The target is a dual specificity protein phosphatase family protein from the Terrabacteria group.

Target sequence: MNAVRPWLYIGKYSETLDLIGLQHIGIQAILHLVERVTHPNITVLYLPIEDGVPLAHDLLQQGIDFIKLAYQQQRCLLVACGAGISRSATFAIIALKEIEQCSLWDAYTQVKQQHLDTVPHMALWESLCTHYNEPIPYIKLIRYARIQSSMHKEHP

Starting nanobody, numbered sequentially along its chain: EVQLVESGGGLVRAGGSLRLSCAASLRSLKLISLAMGWFRQDPGKEREFVAAISGSGSSTSYPDSVKGRFTISKDNARNAVYLQMNNLKPEDTAVYYCAVGVGYLDGVDAAFYWGQGTQVTVSS

This is the structural model for those sequences.
Amino acid sequence: MNAVRPWLYIGKYSETLDLIGLQHIGIQAILHLVERVTHPNITVLYLPIEDGVPLAHDLLQQGIDFIKLAYQQQRCLLVACGAGISRSATFAIIALKEIEQCSLWDAYTQVKQQHLDTVPHMALWESLCTHYNEPIPYIKLIRYARIQSSMHKEHP
Amino acid sequence: EVQLVESGGGLVRAGGSLRLSCAASLRSLKLISLAMGWFRQDPGKEREFVAAISGSGSSTSYPDSVKGRFTISKDNARNAVYLQMNNLKPEDTAVYYCAVGVGYLDGVDAAFYWGQGTQVTVSS
Repeated sequence: MNAVRPWLYIGKYSETLDLIGLQHIGIQAILHLVERVTHPNITVLYLPIEDGVPLAHDLLQQGIDFIKLAYQQQRCLLVACGAGISRSATFAIIALKEIEQCSLWDAYTQVKQQHLDTVPHMALWESLCTHYNEPIPYIKLIRYARIQSSMHKEHP
Repeated sequence: EVQLVESGGGLVRAGGSLRLSCAASLRSLKLISLAMGWFRQDPGKEREFVAAISGSGSSTSYPDSVKGRFTISKDNARNAVYLQMNNLKPEDTAVYYCAVGVGYLDGVDAAFYWGQGTQVTVSS
């Protein structure tokens, strides 16, 4: 799992099963986007988010509230989906946007730089653009991702 | 910051009723998605789930030990949750805690904030 911030991690479903690994990092809250996994002394929320489907307003707001409460309580947060690519990256972008009060584009680029596998699905991205009233065409993400991939291959 | 204030505890005879109240102050957060609930604890034991109500107020949950006797309700205008406890039994004696979480509040692991607790004592 990758640190986006000292207080925010992106991970895979398999990493949510490893309590010792979670404790070693100091994860104290998990936003689960595939399947709920519970552990002692870790606060959890499961959101049934479908990849490729517009993000329902109620689920988006629950994720925002969970992120804000975790941050407010100084609980290191893991956001996790199956592969750590689309749904978890989307909520990591939300986390930076909400906590750091930055633009949606800046939140995306910061997550992408710290977690190179970041590829939010178009439906999820457009839901964020609508929610925050920051229209950013998906082609801009595609172009940015190509630049990042080229730099990584040349300079591992 | 969340502040939870419980009230309504006390001493009651078996078969009696009590109504617990919990007022929540969420100075920087909206209550739209917040779940609220009640847990109880005997000395030296873990807190056990008693009742929860979803943020919308449309979904409630109870363990079999209190189902049919306890009713949780929420007043979104007052940011308050209530626990109506009827047909009380001596085994209901405990400290009752208000809790706040997001989504589904079905265990201690779902709670972010706790109240200070209110004592409920049911005499035979």

Every structure and effect described here is computed, and none has been confirmed by experiment.

The first candidate carries Ala110→Asn in CDR3, and predicted binding is stronger. The alanine only grazes the target's Thr43 and Val44, whereas the longer, polar asparagine hydrogen-bonds to target Arg36. Its neighbors adjust too. Binder Asp109 trades a backbone hydrogen bond with target Val44 for bonds to Asn41 and Thr43, and the backbone of binder Ala111 engages target Arg75. The amide probably helps both directly and by settling the surrounding loop. This becomes the best design so far.

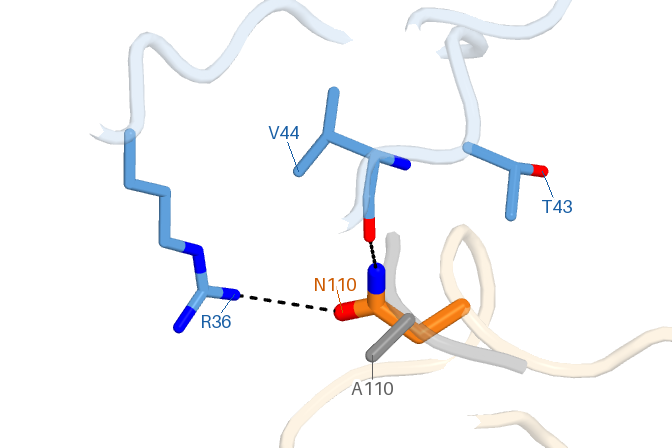
Ala110→Asn beside target Arg36, Thr43 and Val44, with the old side chain in gray, the new one in orange and target residues in blue. These views use one predicted model apiece and draw its polar contacts as dashes; only those that persist from model to model count as bonds in the text.

Leu34→Tyr/Gly103→Pro/Tyr104→Trp gives a large predicted loss. The model finds no reliable binding arrangement, so only the old contacts can guide interpretation. Leu34 in CDR1 and Gly103 in CDR3 make marginal contact, but Tyr104 rests against target Arg36 and Leu45 and hydrogen-bonds to Arg36 and the backbone of Tyr46. Tryptophan lacks the tyrosine hydroxyl, and proline restricts a backbone that glycine leaves flexible. Any of the three substitutions could be responsible, and none is kept.

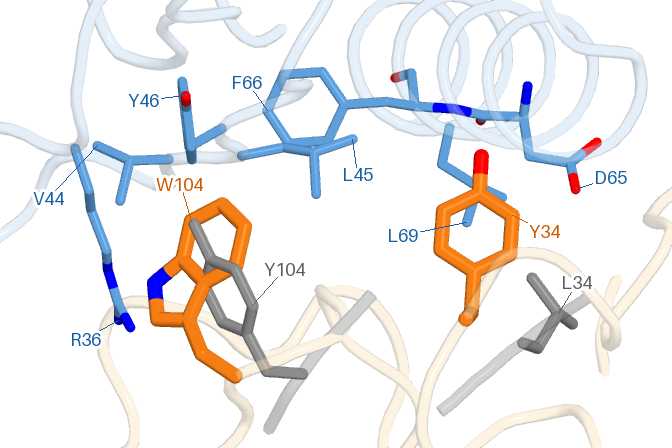
Tyr104→Trp and Leu34→Tyr laid onto the earlier design's pose, near target Arg36, Leu45, Tyr46, Asp65 and Leu69.

With Leu34→Phe/Tyr104→Phe/Asp109→Glu, the nanobody is predicted to bind far worse. Again it cannot be placed with confidence. Phenylalanine keeps the ring at 104 but drops the hydroxyl, and it adds bulk at 34. Glutamate keeps the charge at 109 but extends a side chain that was bonding to the backbone of target Asn41. Conservative substitutions can still upset hydrogen-bond geometry, though their effects cannot be separated here.

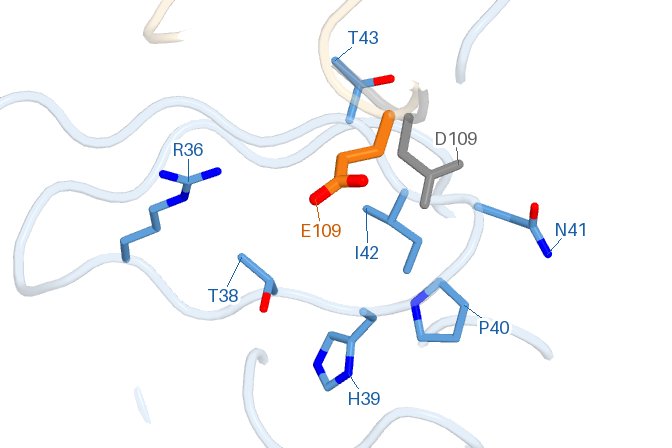
Asp109→Glu laid onto the earlier design's pose, beside target Arg36 and the stretch from Thr38 to Thr43.

Leu29→Ile/Val102→Leu/Phe112→Trp is predicted to destabilize the complex severely, and no dependable structure emerges. In the best design so far, Leu29 of CDR1 leans on target Leu69. In CDR3, Val102 lies against target Gln62, Asp65 and Phe66, while Phe112 nestles among Thr43, Phe66, Leu69, Ala70, Gln73 and Arg75. All three replacements remain hydrophobic, which suggests that shape matters in at least one of these places.

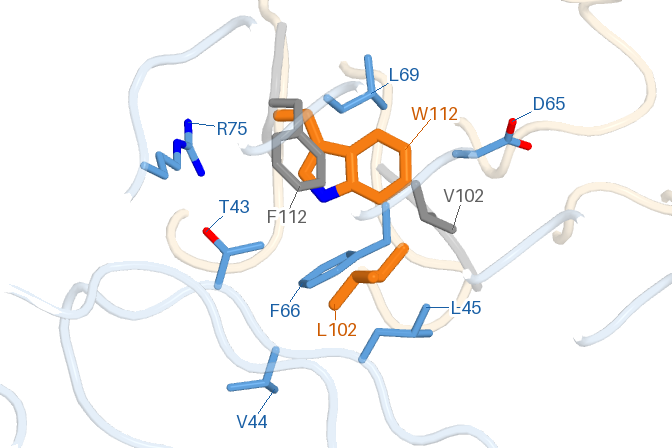
Phe112→Trp and Val102→Leu laid onto the earlier design's pose, among target Thr43, Leu45, Phe66, Leu69 and Arg75.

The CDR3 candidate Gly103→Ala/Asp106→Ser/Asp109→Asn is predicted to be strongly deleterious. Its position on the target is uncertain. Serine cannot reproduce the salt bridge from Asp106 to target Arg36, asparagine neutralizes the side chain that bonds to target Asn41, and alanine limits the backbone at 103. Lost charge and lost flexibility are both plausible causes. Asn110 remains the only substitution retained.

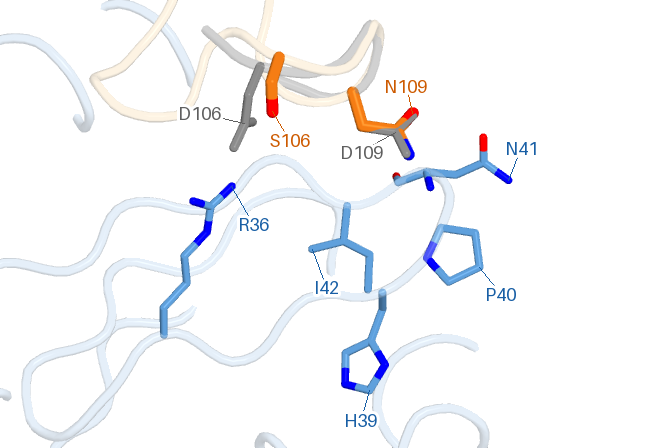
Asp109→Asn and Asp106→Ser laid onto the earlier design's pose, near target Arg36, His39, Pro40 and Asn41.

For Ser33→Thr/Gly107→Thr/Asn110→Ala, predicted binding is weaker. Thr33 in CDR1 actually makes fuller contact than the serine, lying against target Gln61 and Gln62 and hydrogen-bonding to Asp65. Position 107 in CDR3 has no lasting contact as either residue. Returning to alanine at 110, however, removes the bond to target Arg36, and binder Asp109 slips back to its original pairing with Val44. That reversal is the likeliest cause, since it undoes the first gain.

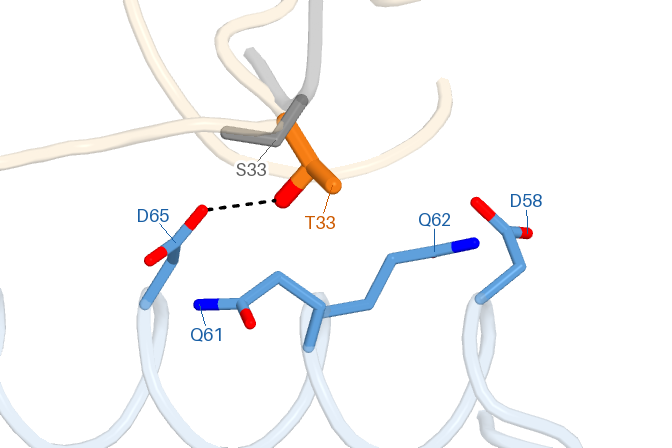
Ser33→Thr beside target Asp58, Gln61, Gln62 and Asp65.

Leu29→Phe on its own brings a large predicted loss. The leucine rests on Leu69 in a target helix, and an aromatic ring might seem a reasonable partner for that surface. Yet the model yields no trustworthy complex, so the contacts cannot say what goes amiss in this sequence context.

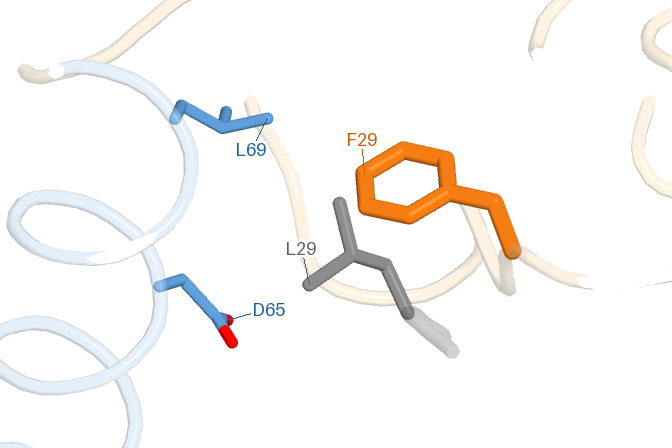
Leu29→Phe laid onto the earlier design's pose, near target Asp65 and Leu69.

Asn110→Arg is predicted to bind much worse, with no well-defined placement. It replaces a compact, neutral hydrogen-bond partner of target Arg36 with a long, positively charged side chain. Crowding or repulsion may contribute, as may simply losing the amide. Asparagine stays.

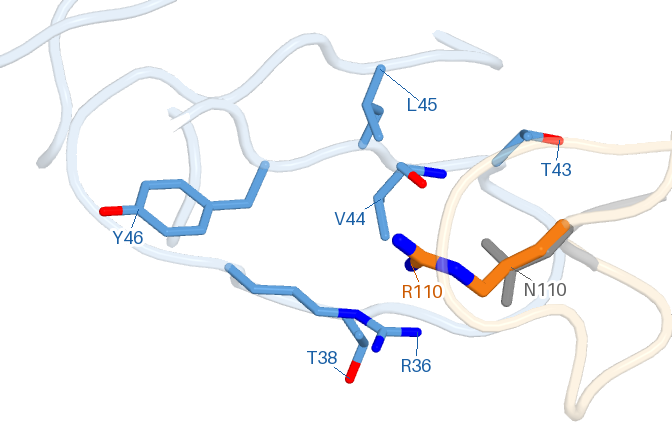
Asn110→Arg laid onto the earlier design's pose, near target Arg36, Thr43, Val44 and Tyr46.

Leu31→Phe in CDR1 is predicted to be beneficial. Neither side chain touches the target consistently, and the contact that appears is elsewhere, a hydrogen bond from binder Tyr113 to target Gln73. The ring may influence how the loops sit, but direct contacts do not explain the gain. Phe31 joins Asn110 in the best design so far.

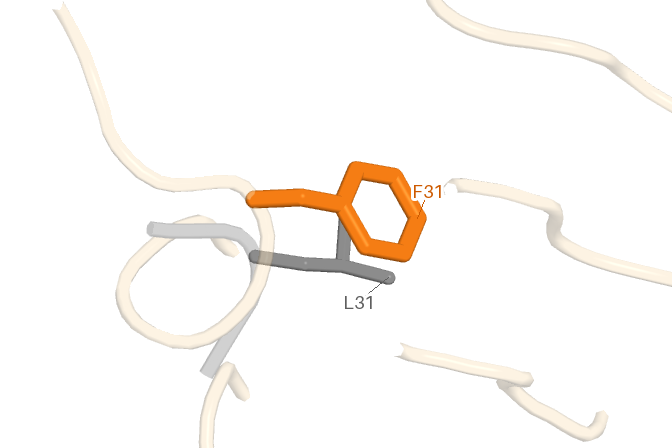
Leu31→Phe, with no target residue close enough to be drawn.

Asn110→Val makes predicted binding far weaker and leaves the arrangement unresolved. In the best design so far, Asn110 hydrogen-bonds to both target Arg36 and the backbone of Val44. Valine's branched, nonpolar side chain can do neither, and it would face polar groups without satisfying them.

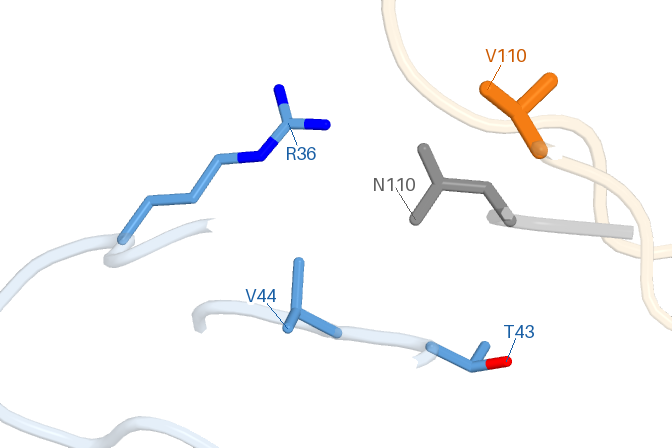
Asn110→Val laid onto the earlier design's pose, beside target Arg36, Thr43 and Val44.

A predicted loss follows from Asn110→His. Histidine is polar, but its ring only brushes target Arg36, Thr43 and Val44, and the asparagine's hydrogen bonds disappear. Polarity alone seems insufficient here: the position appears to need the reach and geometry of the amide.

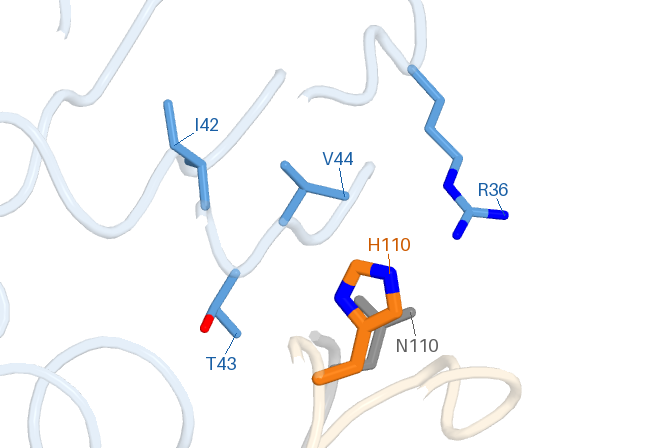
Asn110→His beside target Arg36, Ile42, Thr43 and Val44.

Ser33→Lys is predicted to destabilize the complex markedly, and no credible placement is found. The serine now hydrogen-bonds to target Asp65, so a lysine might be expected to form a salt bridge. Its charge sits at the end of a long chain, however, and may overshoot a partner that a short hydroxyl already reaches. Serine is retained.

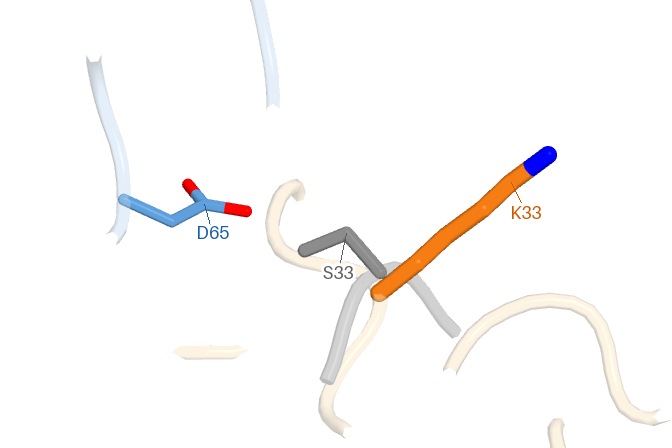
Ser33→Lys laid onto the earlier design's pose, beside target Asp65.

The candidate Leu29→Phe/Ser33→Thr/Gly107→Thr is predicted to bind worse. This time Phe29 is accommodated, extending the leucine's contact with target Lys68 and Leu69 to Asp65 and Gln72. Thr33 keeps the bond to Asp65 and adds contact with Gln61, while Thr107 has no persistent partner. Elsewhere, the binder's Ser28 backbone bonds to target Lys68, Val102 reaches Leu45 and Asp109 settles against Asn41, but Tyr113 loses its bond to Gln73. The broader contact does not account for the outcome, and the candidate is set aside.

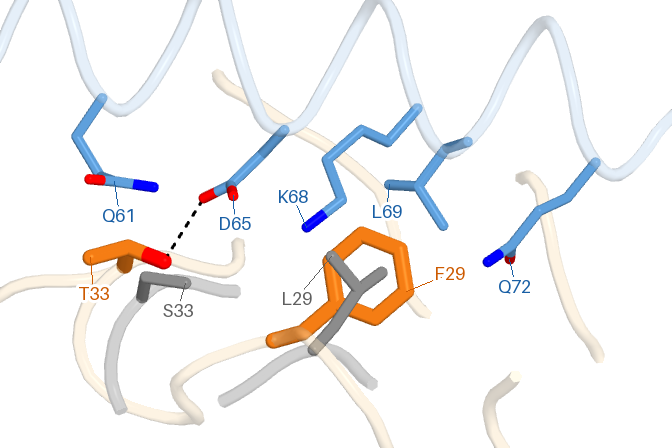
Leu29→Phe and Ser33→Thr beside target Gln61, Asp65, Lys68, Leu69 and Gln72.

Ser28→Gly/Leu29→Phe/Ser33→Thr, all in CDR1, yields a predicted gain. Ser28 only skimmed target Gln72, whereas Gly28 bonds through its backbone to Lys68. Phe29 and Thr33 make the same contacts as in the previous candidate, as do binder Val102 and Asp109, and the backbone of binder Glu1 now bonds to target Gln72. Glycine's flexibility may help the loop seat the aromatic ring. The two candidates also differ at 107, though, so Gly28 cannot take sole credit. All three substitutions are carried forward, including one that was predicted to be harmful alone.

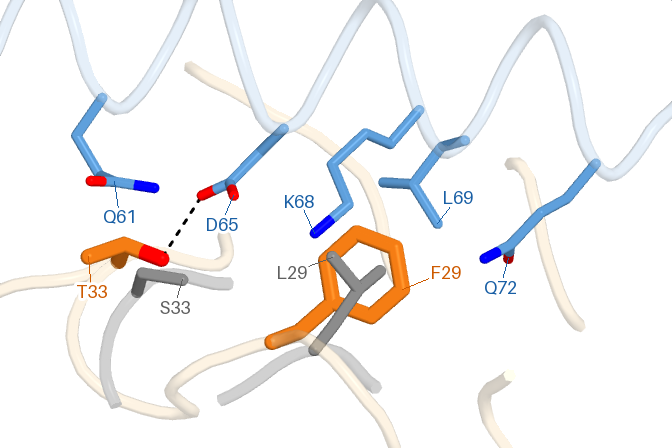
Leu29→Phe and Ser33→Thr with target Gln61, Asp65, Lys68, Leu69 and Gln72.

Asp106→Trp/Asn110→Thr/Tyr113→Ser in CDR3 produces a large predicted loss, without a reliable structure. It gives up the salt bridge from Asp106 to target Arg36 and the amide that bonds to the Val44 backbone. It also removes the Tyr113 side chain, which lies on target Leu69 and Gln73 and hydrogen-bonds to Gln72. With so much disturbed at once, the loss cannot be assigned to one position.

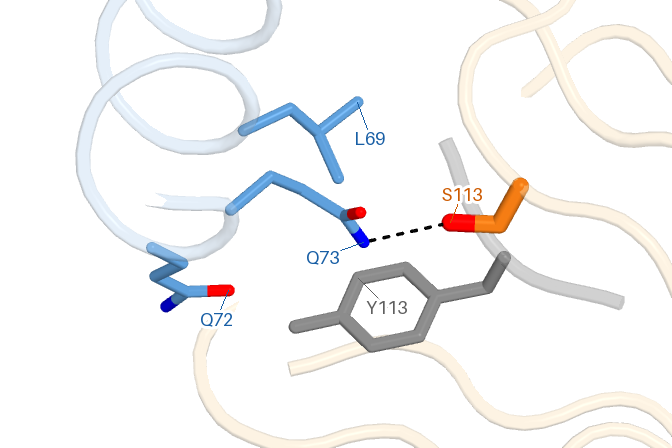
Tyr113→Ser laid onto the earlier design's pose, near target Leu69, Gln72 and Gln73.

With Ala35→Ser/Tyr104→Arg/Gly107→Thr, predicted binding is stronger. The contacts offer little explanation. Positions 35 in CDR1 and 107 in CDR3 make no sustained contact before or after. Arg104 gives up the tyrosine's hydrogen bonds and its contact with target Leu45, lying instead against Arg36 despite their like charges, and binder Asp106 loses its salt bridge. Arginines can stack their flat ends, and Ser35 or Thr107 may shape the loops, but neither idea is tested separately. This becomes the best design so far, showing that Tyr104 and the salt bridge are dispensable in this context.

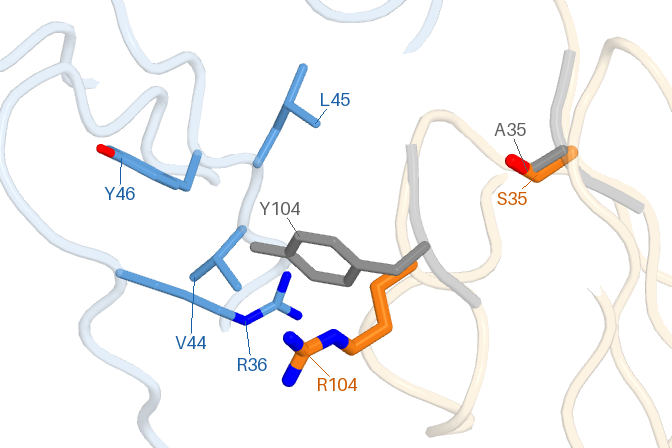
Tyr104→Arg and Ala35→Ser, with target Arg36, Val44, Leu45 and Tyr46.

Asn110→Ala is predicted to be deleterious. By now the asparagine no longer bonds to target Arg36, but it still holds the backbone of Val44, whereas alanine merely grazes Thr43. This isolated reversal suggests that the amide remains useful even after its partners have shifted, and Asn110 is kept.

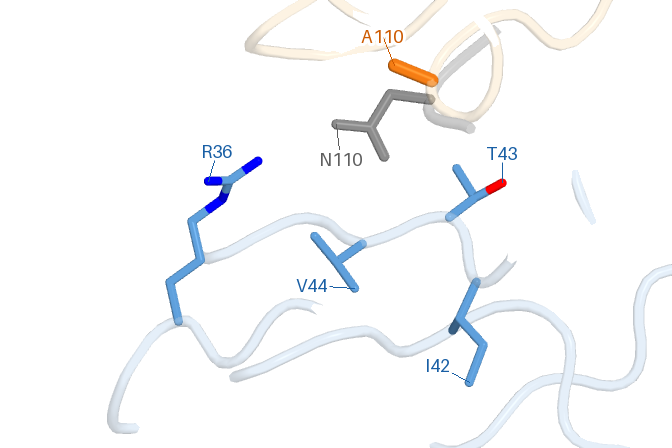
Asn110→Ala beside target Arg36, Ile42, Thr43 and Val44.

Gly28→Ala/Phe29→Ile/Gly103→Ala is predicted to bind far worse. Ala28 preserves the backbone bond to target Lys68, and Ala103 stays in slight contact with Leu45 and Gln62. Ile29 still meets Lys68 and Leu69 but lacks the ring's reach to Asp65 and Gln72, and binder Asp109 loses its packing against target Asn41. Reduced coverage of the helix may combine with the cost of replacing flexible glycines, although the individual effects are unknown.

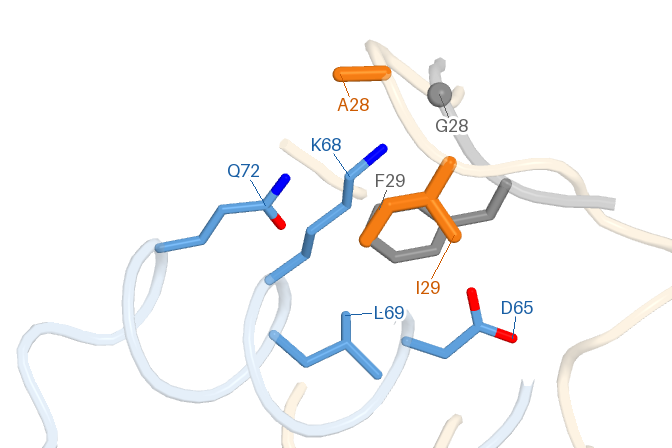
Phe29→Ile and Gly28→Ala beside target Asp65, Lys68, Leu69 and Gln72.

The best design overall carries Ser28→Gly/Leu29→Phe/Leu31→Phe/Ser33→Thr/Ala35→Ser/Tyr104→Arg/Gly107→Thr/Ala110→Asn. It is predicted to bind far better than the starting nanobody, with a confidently modelled interface.

Final sequence: EVQLVESGGGLVRAGGSLRLSCAASLRGFKFITLSMGWFRQDPGKEREFVAAISGSGSSTSYPDSVKGRFTISKDNARNAVYLQMNNLKPEDTAVYYCAVGVGRLDTVDNAFYWGQGTQVTVSS

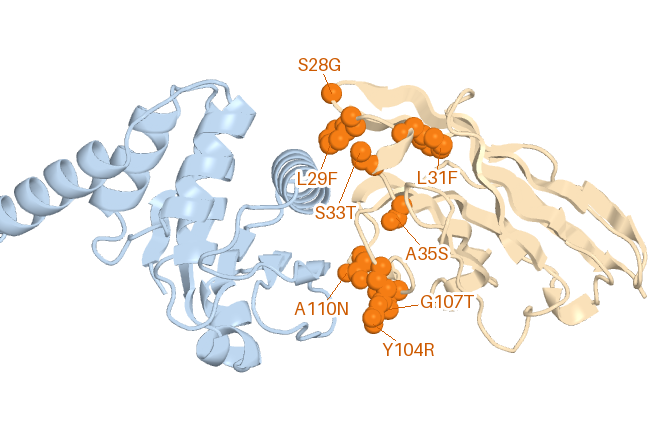
The whole final complex, with the target in pale blue, the binder in pale orange and side chains that differ from the start as orange spheres.

For this target, the predictions favor hydrophobic coverage of the helix around Phe66 and Leu69, bordered by well-placed hydrogen bonds. Binder Val102, Phe112 and Tyr113 supply that coverage from CDR3 and were replaced only in combinations that fared badly. From CDR1, Phe29 is favored in the company of Gly28 and Thr33, with a small hydroxyl side chain at 33 facing target Asp65. Along the target's Asn41 to Val44 stretch, the preference is for short polar side chains: Asp109 and, on the clearest evidence, Asn110. Phe31 helps without steady contact, while Ser35, Arg104 and Thr107 are supported only as a set.

The predictions argue against alanine, valine, histidine or arginine at binder position 110, lysine at 33, and phenylalanine at 29 without accompanying changes. Enlarging Leu34 or replacing Gly103 also warrants caution, although neither was tested alone.